User: A tryptophan on a helix stands out at this site on cysteine dioxygenase from Actinomycetota, offering a broad aromatic face. How does this 65-residue minibinder sit against it?

Target: MGTTQIRTVTELTDLVDGVRAAVAAHVDWPATARLVAEHLRRHLPSPDVLTAEQRLGSPDGYRSHTLYVEPDGSFSVIAVVWRPGQITRIHDHLTWCVFGVIQGVEHEELYDADLNLVGRNDNHAGDVSGFAPPGDIHRVHNTAGTTAISIHIYGTDVTRIGSSVRRYYN

Starting binder: MSSFYESDEPFTPEQRNYMEQIAYMLREDFPETYAEFRRYFDQGDARKARQLLDKLLDLYKEQNR

Reply: Every structure and outcome here is computed, and none is measured in an experiment. The binder's first helix lays Q21, I22 and M25 against that tryptophan, the target's W29, while its third helix meets the target's R160, I161 and V165. Each trial is compared with the parent sequence, meaning the best design so far.

User: What does D29->N do in the binder's first helix?

Reply: D29 forms salt bridges with the target's R166 and R167. With asparagine, predicted affinity falls sharply. The variant cannot be placed reliably, but since the side chains are similar in size, the lost negative charge is the likely cause.

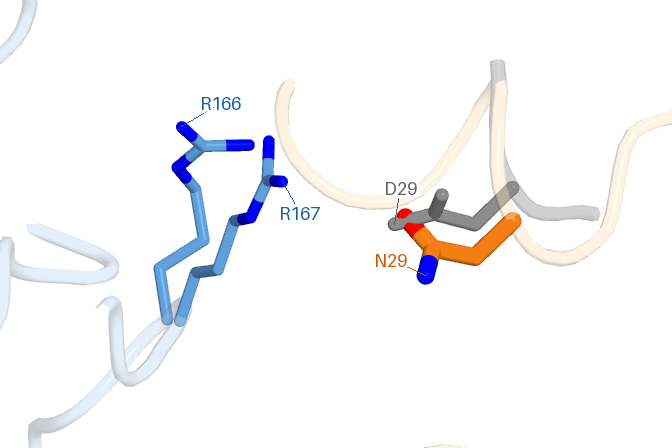
D29->N beside the target's R166 and R167, with the old side chain gray, the new one orange and target residues blue. In every panel, a dashed line is a polar contact in that particular model; the text follows the consensus of the predictions, so the two can differ.

User: And Y5->S, in the binder's opening loop?

Reply: Y5 rests against the target's R160. The serine variant is predicted to bind worse. Its position on the target is uncertain, though serine is probably too small to cover the arginine as a ring can.

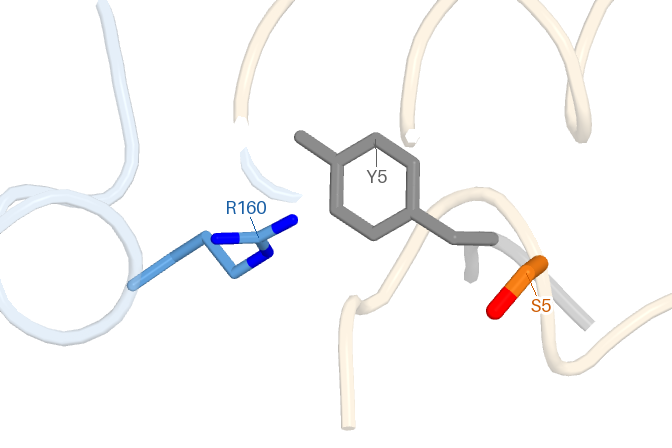
Y5->S near the target's R160, with the variant laid onto the pose of the parent sequence.

User: What about a longer side chain, Y5->Q?

Reply: This replaces the same ring on the target's R160, and it scores below the parent sequence too. No dependable pose emerges. Together, these trials suggest that a polar side chain cannot stand in for tyrosine's flat face.

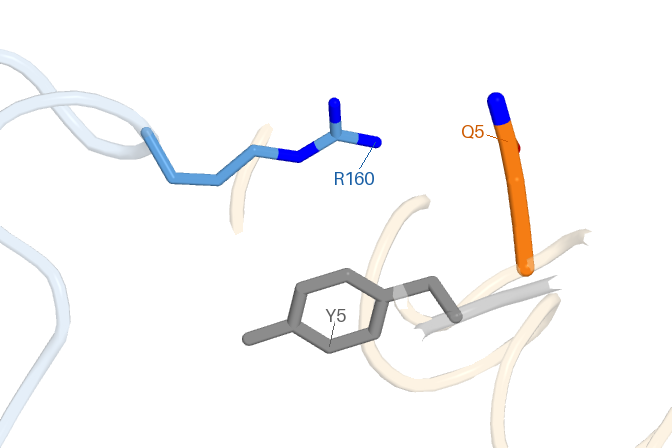
Y5->Q beside the target's R160.

User: How does E14->T fare?

Reply: E14, early in the first helix, touches the target's A24 and H26. Predicted affinity rises greatly, and this variant becomes the parent sequence. T14 hydrogen bonds to H26 through both its side chain and its backbone, and the binder's N17 now meets H26 as well. A short side chain with a hydroxyl probably lets the helix settle closely against the histidine.

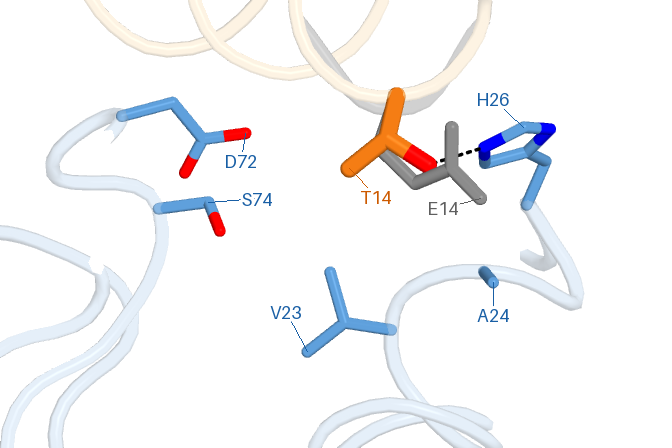
E14->T with the target's V23, A24, H26, D72 and S74.

User: What happens with M25->L?

Reply: Farther along that helix, M25 nestles among the target's W29, L94, P133 and R166, and its backbone hydrogen bonds to R166. Leucine is expected to reduce affinity severely. There is no trustworthy pose to inspect, but a branched side chain may fit poorly where slender, flexible methionine can thread in.

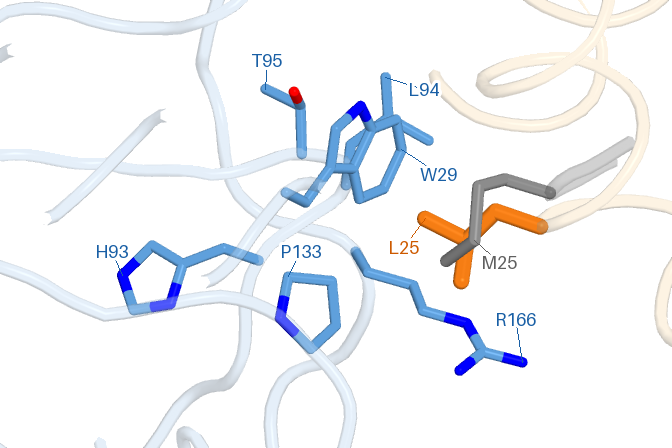
M25->L among the target's W29, L94, P133 and R166.

User: And Y60->H, on the third helix?

Reply: Y60 contacts the target's L94, I161 and V165 and hydrogen bonds to the V165 backbone. The modelled interface improves, so H60 joins T14 in the parent sequence. Histidine keeps that bond and lies against L94 and R166, while the binder's N64 also reaches the V165 backbone.

Elsewhere, the binder's Y5 regains the target's R160, and D29 trades its salt bridge from R166 to R167. The binder's I22 leaves W29, and M25 loses its backbone bond. The smaller ring may seat the third helix better, though so many shifts obscure the cause.

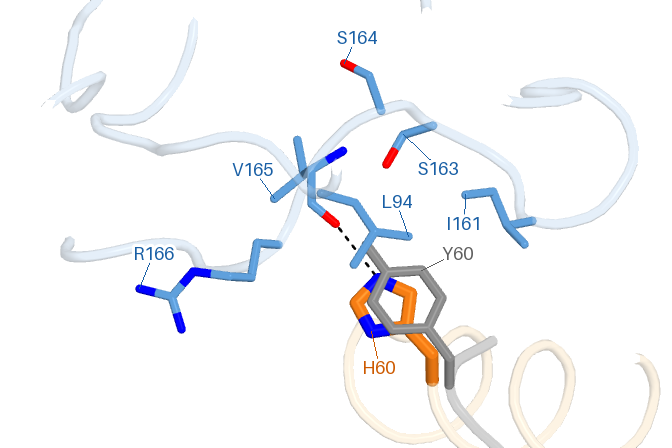
Y60->H beside the target's L94, I161, V165 and R166.

User: What does Q21->V do?

Reply: Q21, midway along the first helix, both leans on the target's W29 and hydrogen bonds to it. With valine, the design is predicted to bind worse. V21 still touches the tryptophan but has no polar group, which suggests that the hydrogen bond matters.

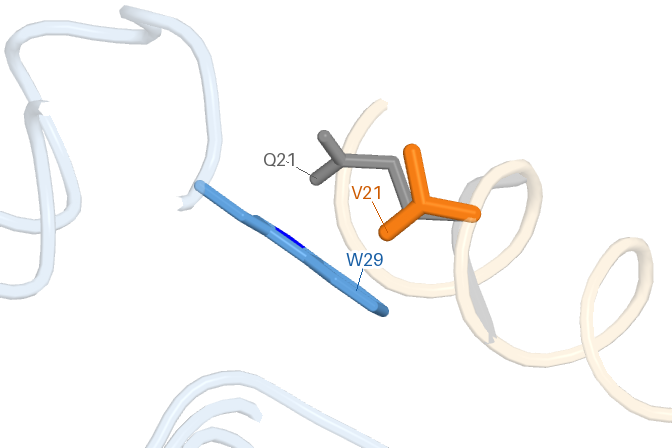
Q21->V against the target's W29.

User: How about N64->I, near the end of the third helix?

Reply: N64 hydrogen bonds to the target's backbone at V165 and R166. Predicted affinity is about unchanged, and N64 stays. Isoleucine packs against the target's V165 and Y168, so nonpolar contact may make up for the lost bonds.

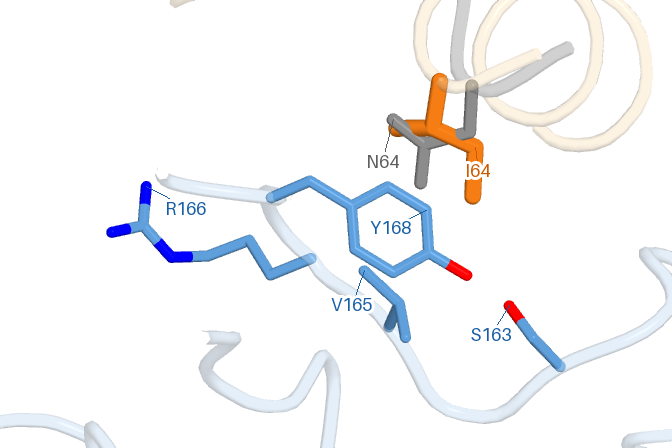
N64->I with the target's V165, R166 and Y168.

User: And N17->T, back in the first helix?

Reply: N17 lies against the target's H26. The variant scores about level with the parent sequence and is not kept. Threonine touches the same histidine, apparently serving equally well, and a hydrogen bond from the binder's S2 to the target's P71 backbone brings no evident gain.

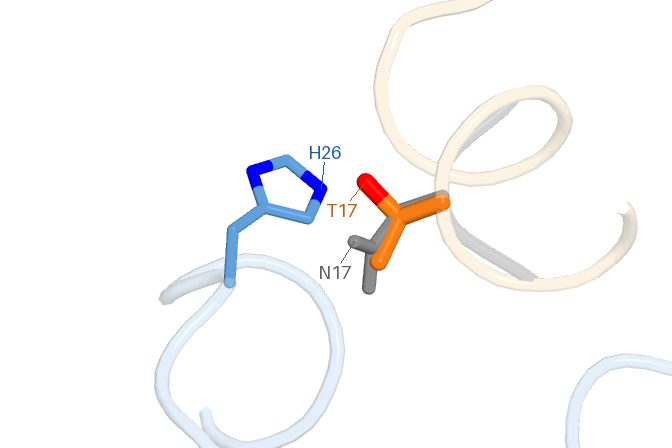
N17->T beside the target's H26.

User: What about N17->Q?

Reply: This lengthens the amide side chain touching the target's H26. The modelled interface holds steady, so N17 remains. Glutamine makes the same contact, which seems to tolerate polar side chains of different shapes.

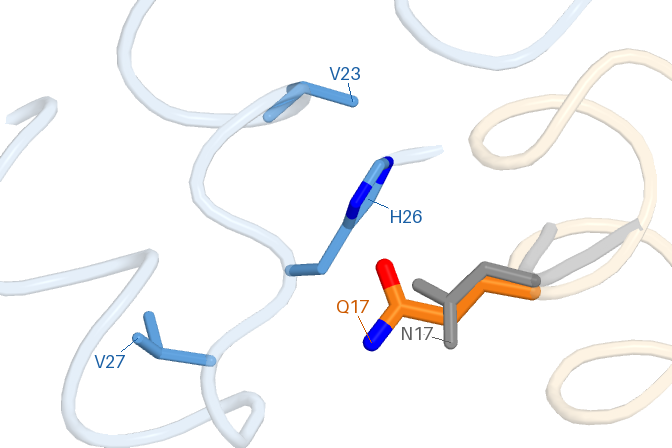
N17->Q near the target's V23, H26 and V27.

User: What follows from I22->H?

Reply: I22, in the first helix, sits against the target's L94. Predicted affinity falls steeply. Histidine instead contacts the target's T156 and hydrogen bonds to it and to the G155 backbone, while the binder's Y18 loses its bond to the target's G73 backbone. The new polar contacts probably cannot repay the lost hydrophobic packing and the disturbance to Y18.

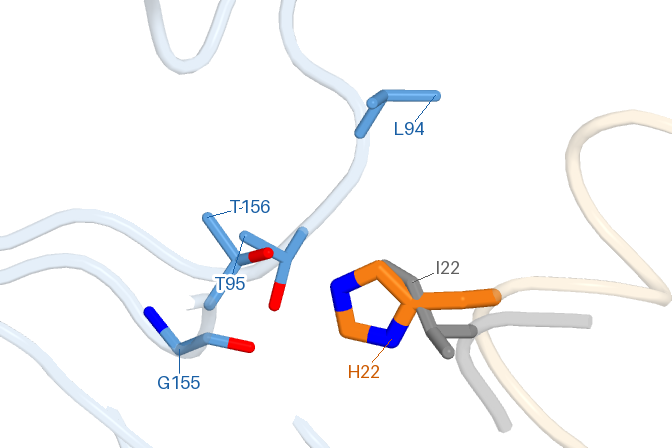
I22->H among the target's L94, T95, G155 and T156.

User: How does H60->N compare?

Reply: H60 touches the target's L94 and R166 and bonds to the V165 backbone. Asparagine is expected to reduce affinity. It hydrogen bonds to the backbone at V165 and R166 but gives up the packing, which is the likely cost.

The first helix shifts too. Its Q15 and Y18 bond to the target's D72 backbone and I22 meets W29, but Y18 leaves the target's T156 and M25 leaves L94.

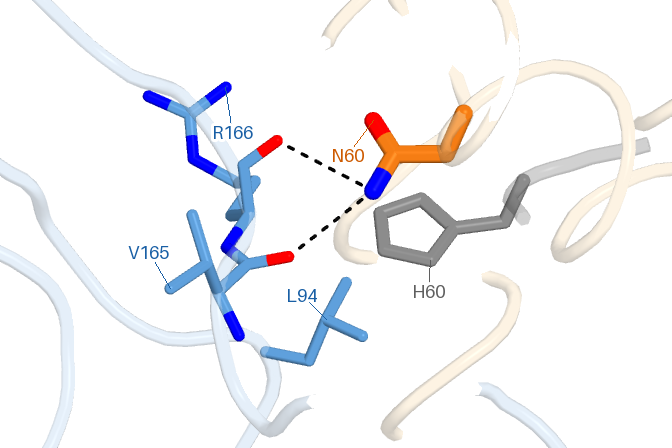
H60->N beside the target's L94, V165 and R166.

User: And T14->L?

Reply: T14 hydrogen bonds to the target's H26. The leucine variant scores far below the parent sequence. L14 touches the target's V23 and H26 without that bond. The binder's I22 gains contact with W29 and T95, while Q15 slips off the target's D72. Considering glutamate as well, this position seems to favor a small hydrogen-bonding side chain.

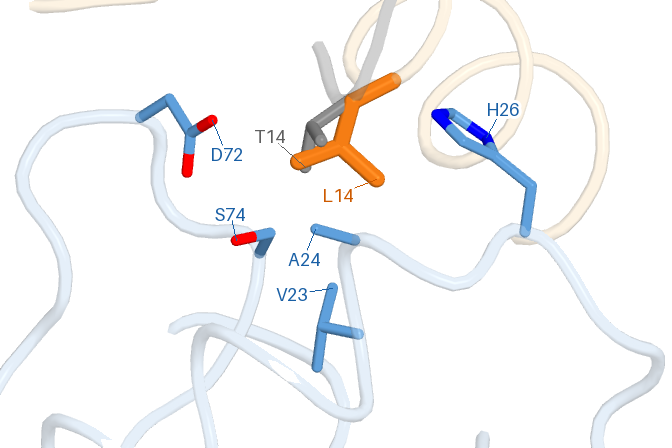
T14->L with the target's V23, A24, H26 and D72.

User: What does M25->F do?

Reply: In the current parent sequence, M25 lies among the target's W29, L94 and P133. The modelled interface deteriorates. Phenylalanine keeps those neighbors and adds R166, but the binder's Y5 loses R160 and D29 loses its salt bridge to R167. Like leucine, the rigid ring probably adapts to this space less well than methionine.

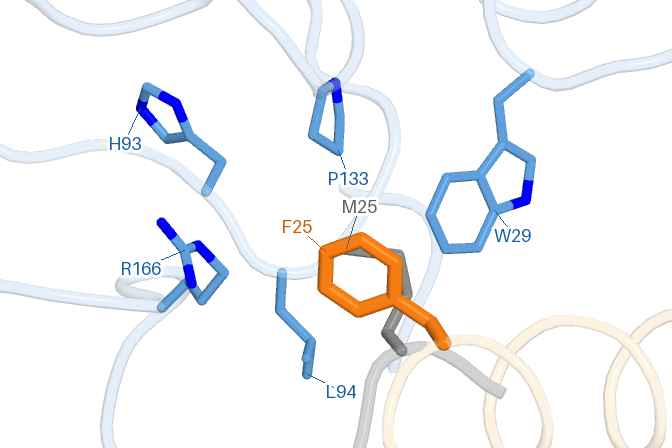
M25->F among the target's W29, L94, P133 and R166.

User: How about Q15->R?

Reply: Q15, early in the first helix, touches the target's D72. The arginine variant is predicted to bind much worse. R15 keeps the contact and bonds to the D72 backbone without forming a salt bridge, while the binder's F4 and Y5 come away from D72 and R160. Arginine may displace the opening loop, but the contacts do not fully explain so large a drop.

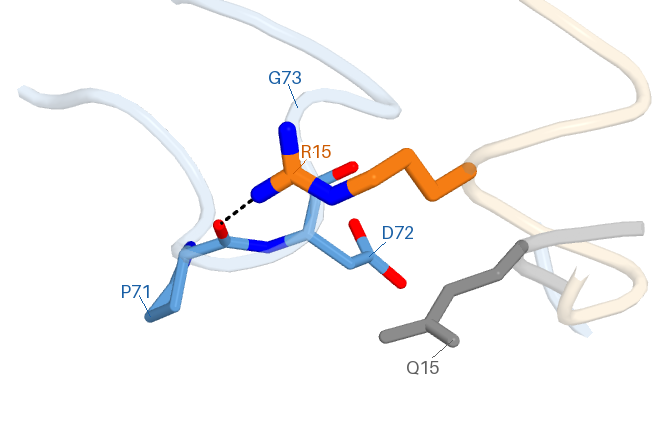
Q15->R beside the target's P71, D72 and G73.

User: And F4->E, in that loop?

Reply: F4 rests on the target's D72. Predicted affinity stays about the same, and F4 is retained. Glutamate touches the target's P71 instead, and the binder's Y5 loses R160. The loop may be flexible enough to rearrange at little cost.

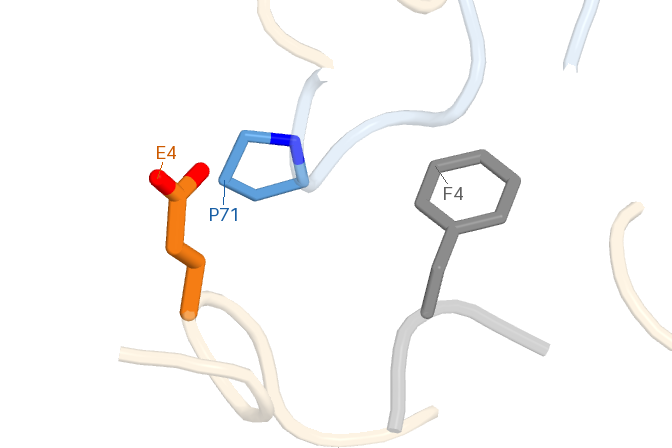
F4->E near the target's P71, with the old binder laid onto the new pose.

User: What happens with Y18->Q?

Reply: From the first helix, Y18 covers the target's G73, S74 and T156, hydrogen bonding to T156 and the G73 backbone. This change is expected to reduce affinity greatly. Glutamine still touches G73 and S74 and bonds to the target's G155 backbone, but it loses T156 and the bond to G73.

The binder's F4, Y5 and T14 also lose interactions, although E28 gains a salt bridge to the target's R167 and H60 bonds to the R166 backbone. A ring at position 18 may steady the whole arrangement.

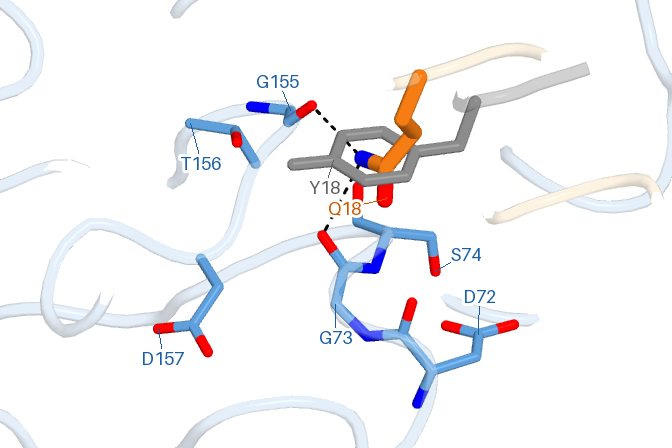
Y18->Q among the target's G73, S74, G155 and T156.

User: And Y18->H?

Reply: This replaces the same tyrosine over the target's G73, S74 and T156. The variant is predicted to bind about equally well, so Y18 stays. Histidine packs against S74 and T156 and hydrogen bonds to T156 and the backbones of G73 and G155, while the binder's I22 picks up W29 and T156. That supports the idea that a ring able to hydrogen bond suits this spot.

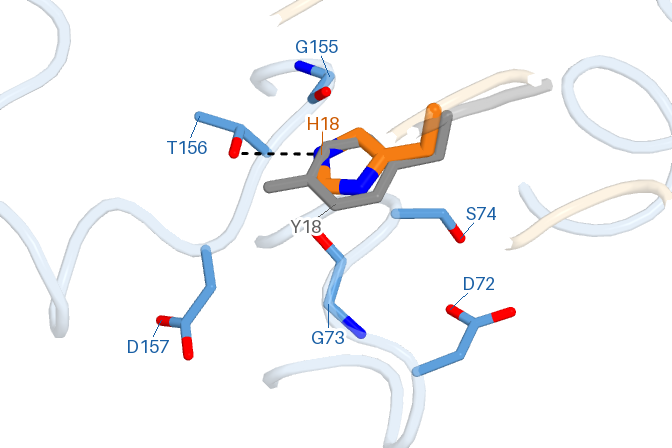
Y18->H among the target's G73, S74, G155 and T156.

User: Which design comes out best overall?

Reply: The one carrying E14->T + Y60->H. It is predicted to bind far better than the start, and its interface is modelled with confidence.

Final binder: MSSFYESDEPFTPTQRNYMEQIAYMLREDFPETYAEFRRYFDQGDARKARQLLDKLLDLHKEQNR

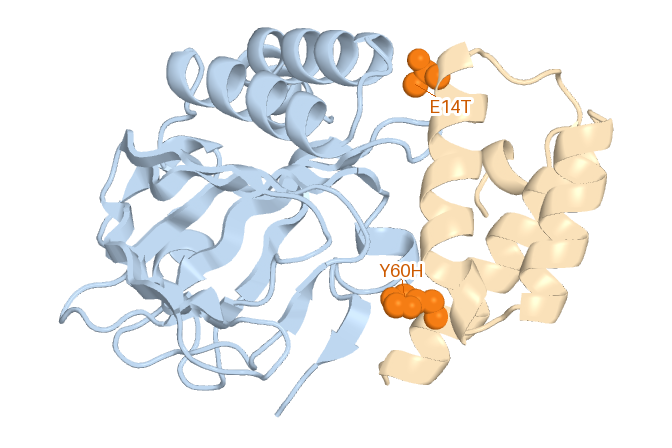
The whole final complex, with the target pale blue, the binder pale orange and the side chains from E14->T + Y60->H as orange spheres.

User: So what does this target want from a binder?

Reply: The predictions favor a first helix with a hydrophobic center: flexible M25 among the target's W29, L94 and P133, and nonpolar I22 against L94. Around it, they favor a small hydrogen-bonding residue at binder position 14 for the target's H26, tyrosine or histidine at 18 for G73 and T156, glutamine at 21 for W29, and a negative charge at 29 for R166 or R167.

On the third helix, histidine is the preferred residue of those tried at 60, combining packing with a bond to the target's backbone. The binder's D54 and D58 form salt bridges with the target's R160, though no trial tests them. In the loop, tyrosine at 5 is favored over serine or glutamine.

Binder positions 4, 17 and 64 tolerate the changes tried. The predictions argue against leucine or phenylalanine at 25, bulk at 14, arginine at 15, histidine at 22, and removing the ring at 18 or the charge at 29. Extra hydrogen bonds tend not to raise predicted affinity when they come at the expense of existing packing.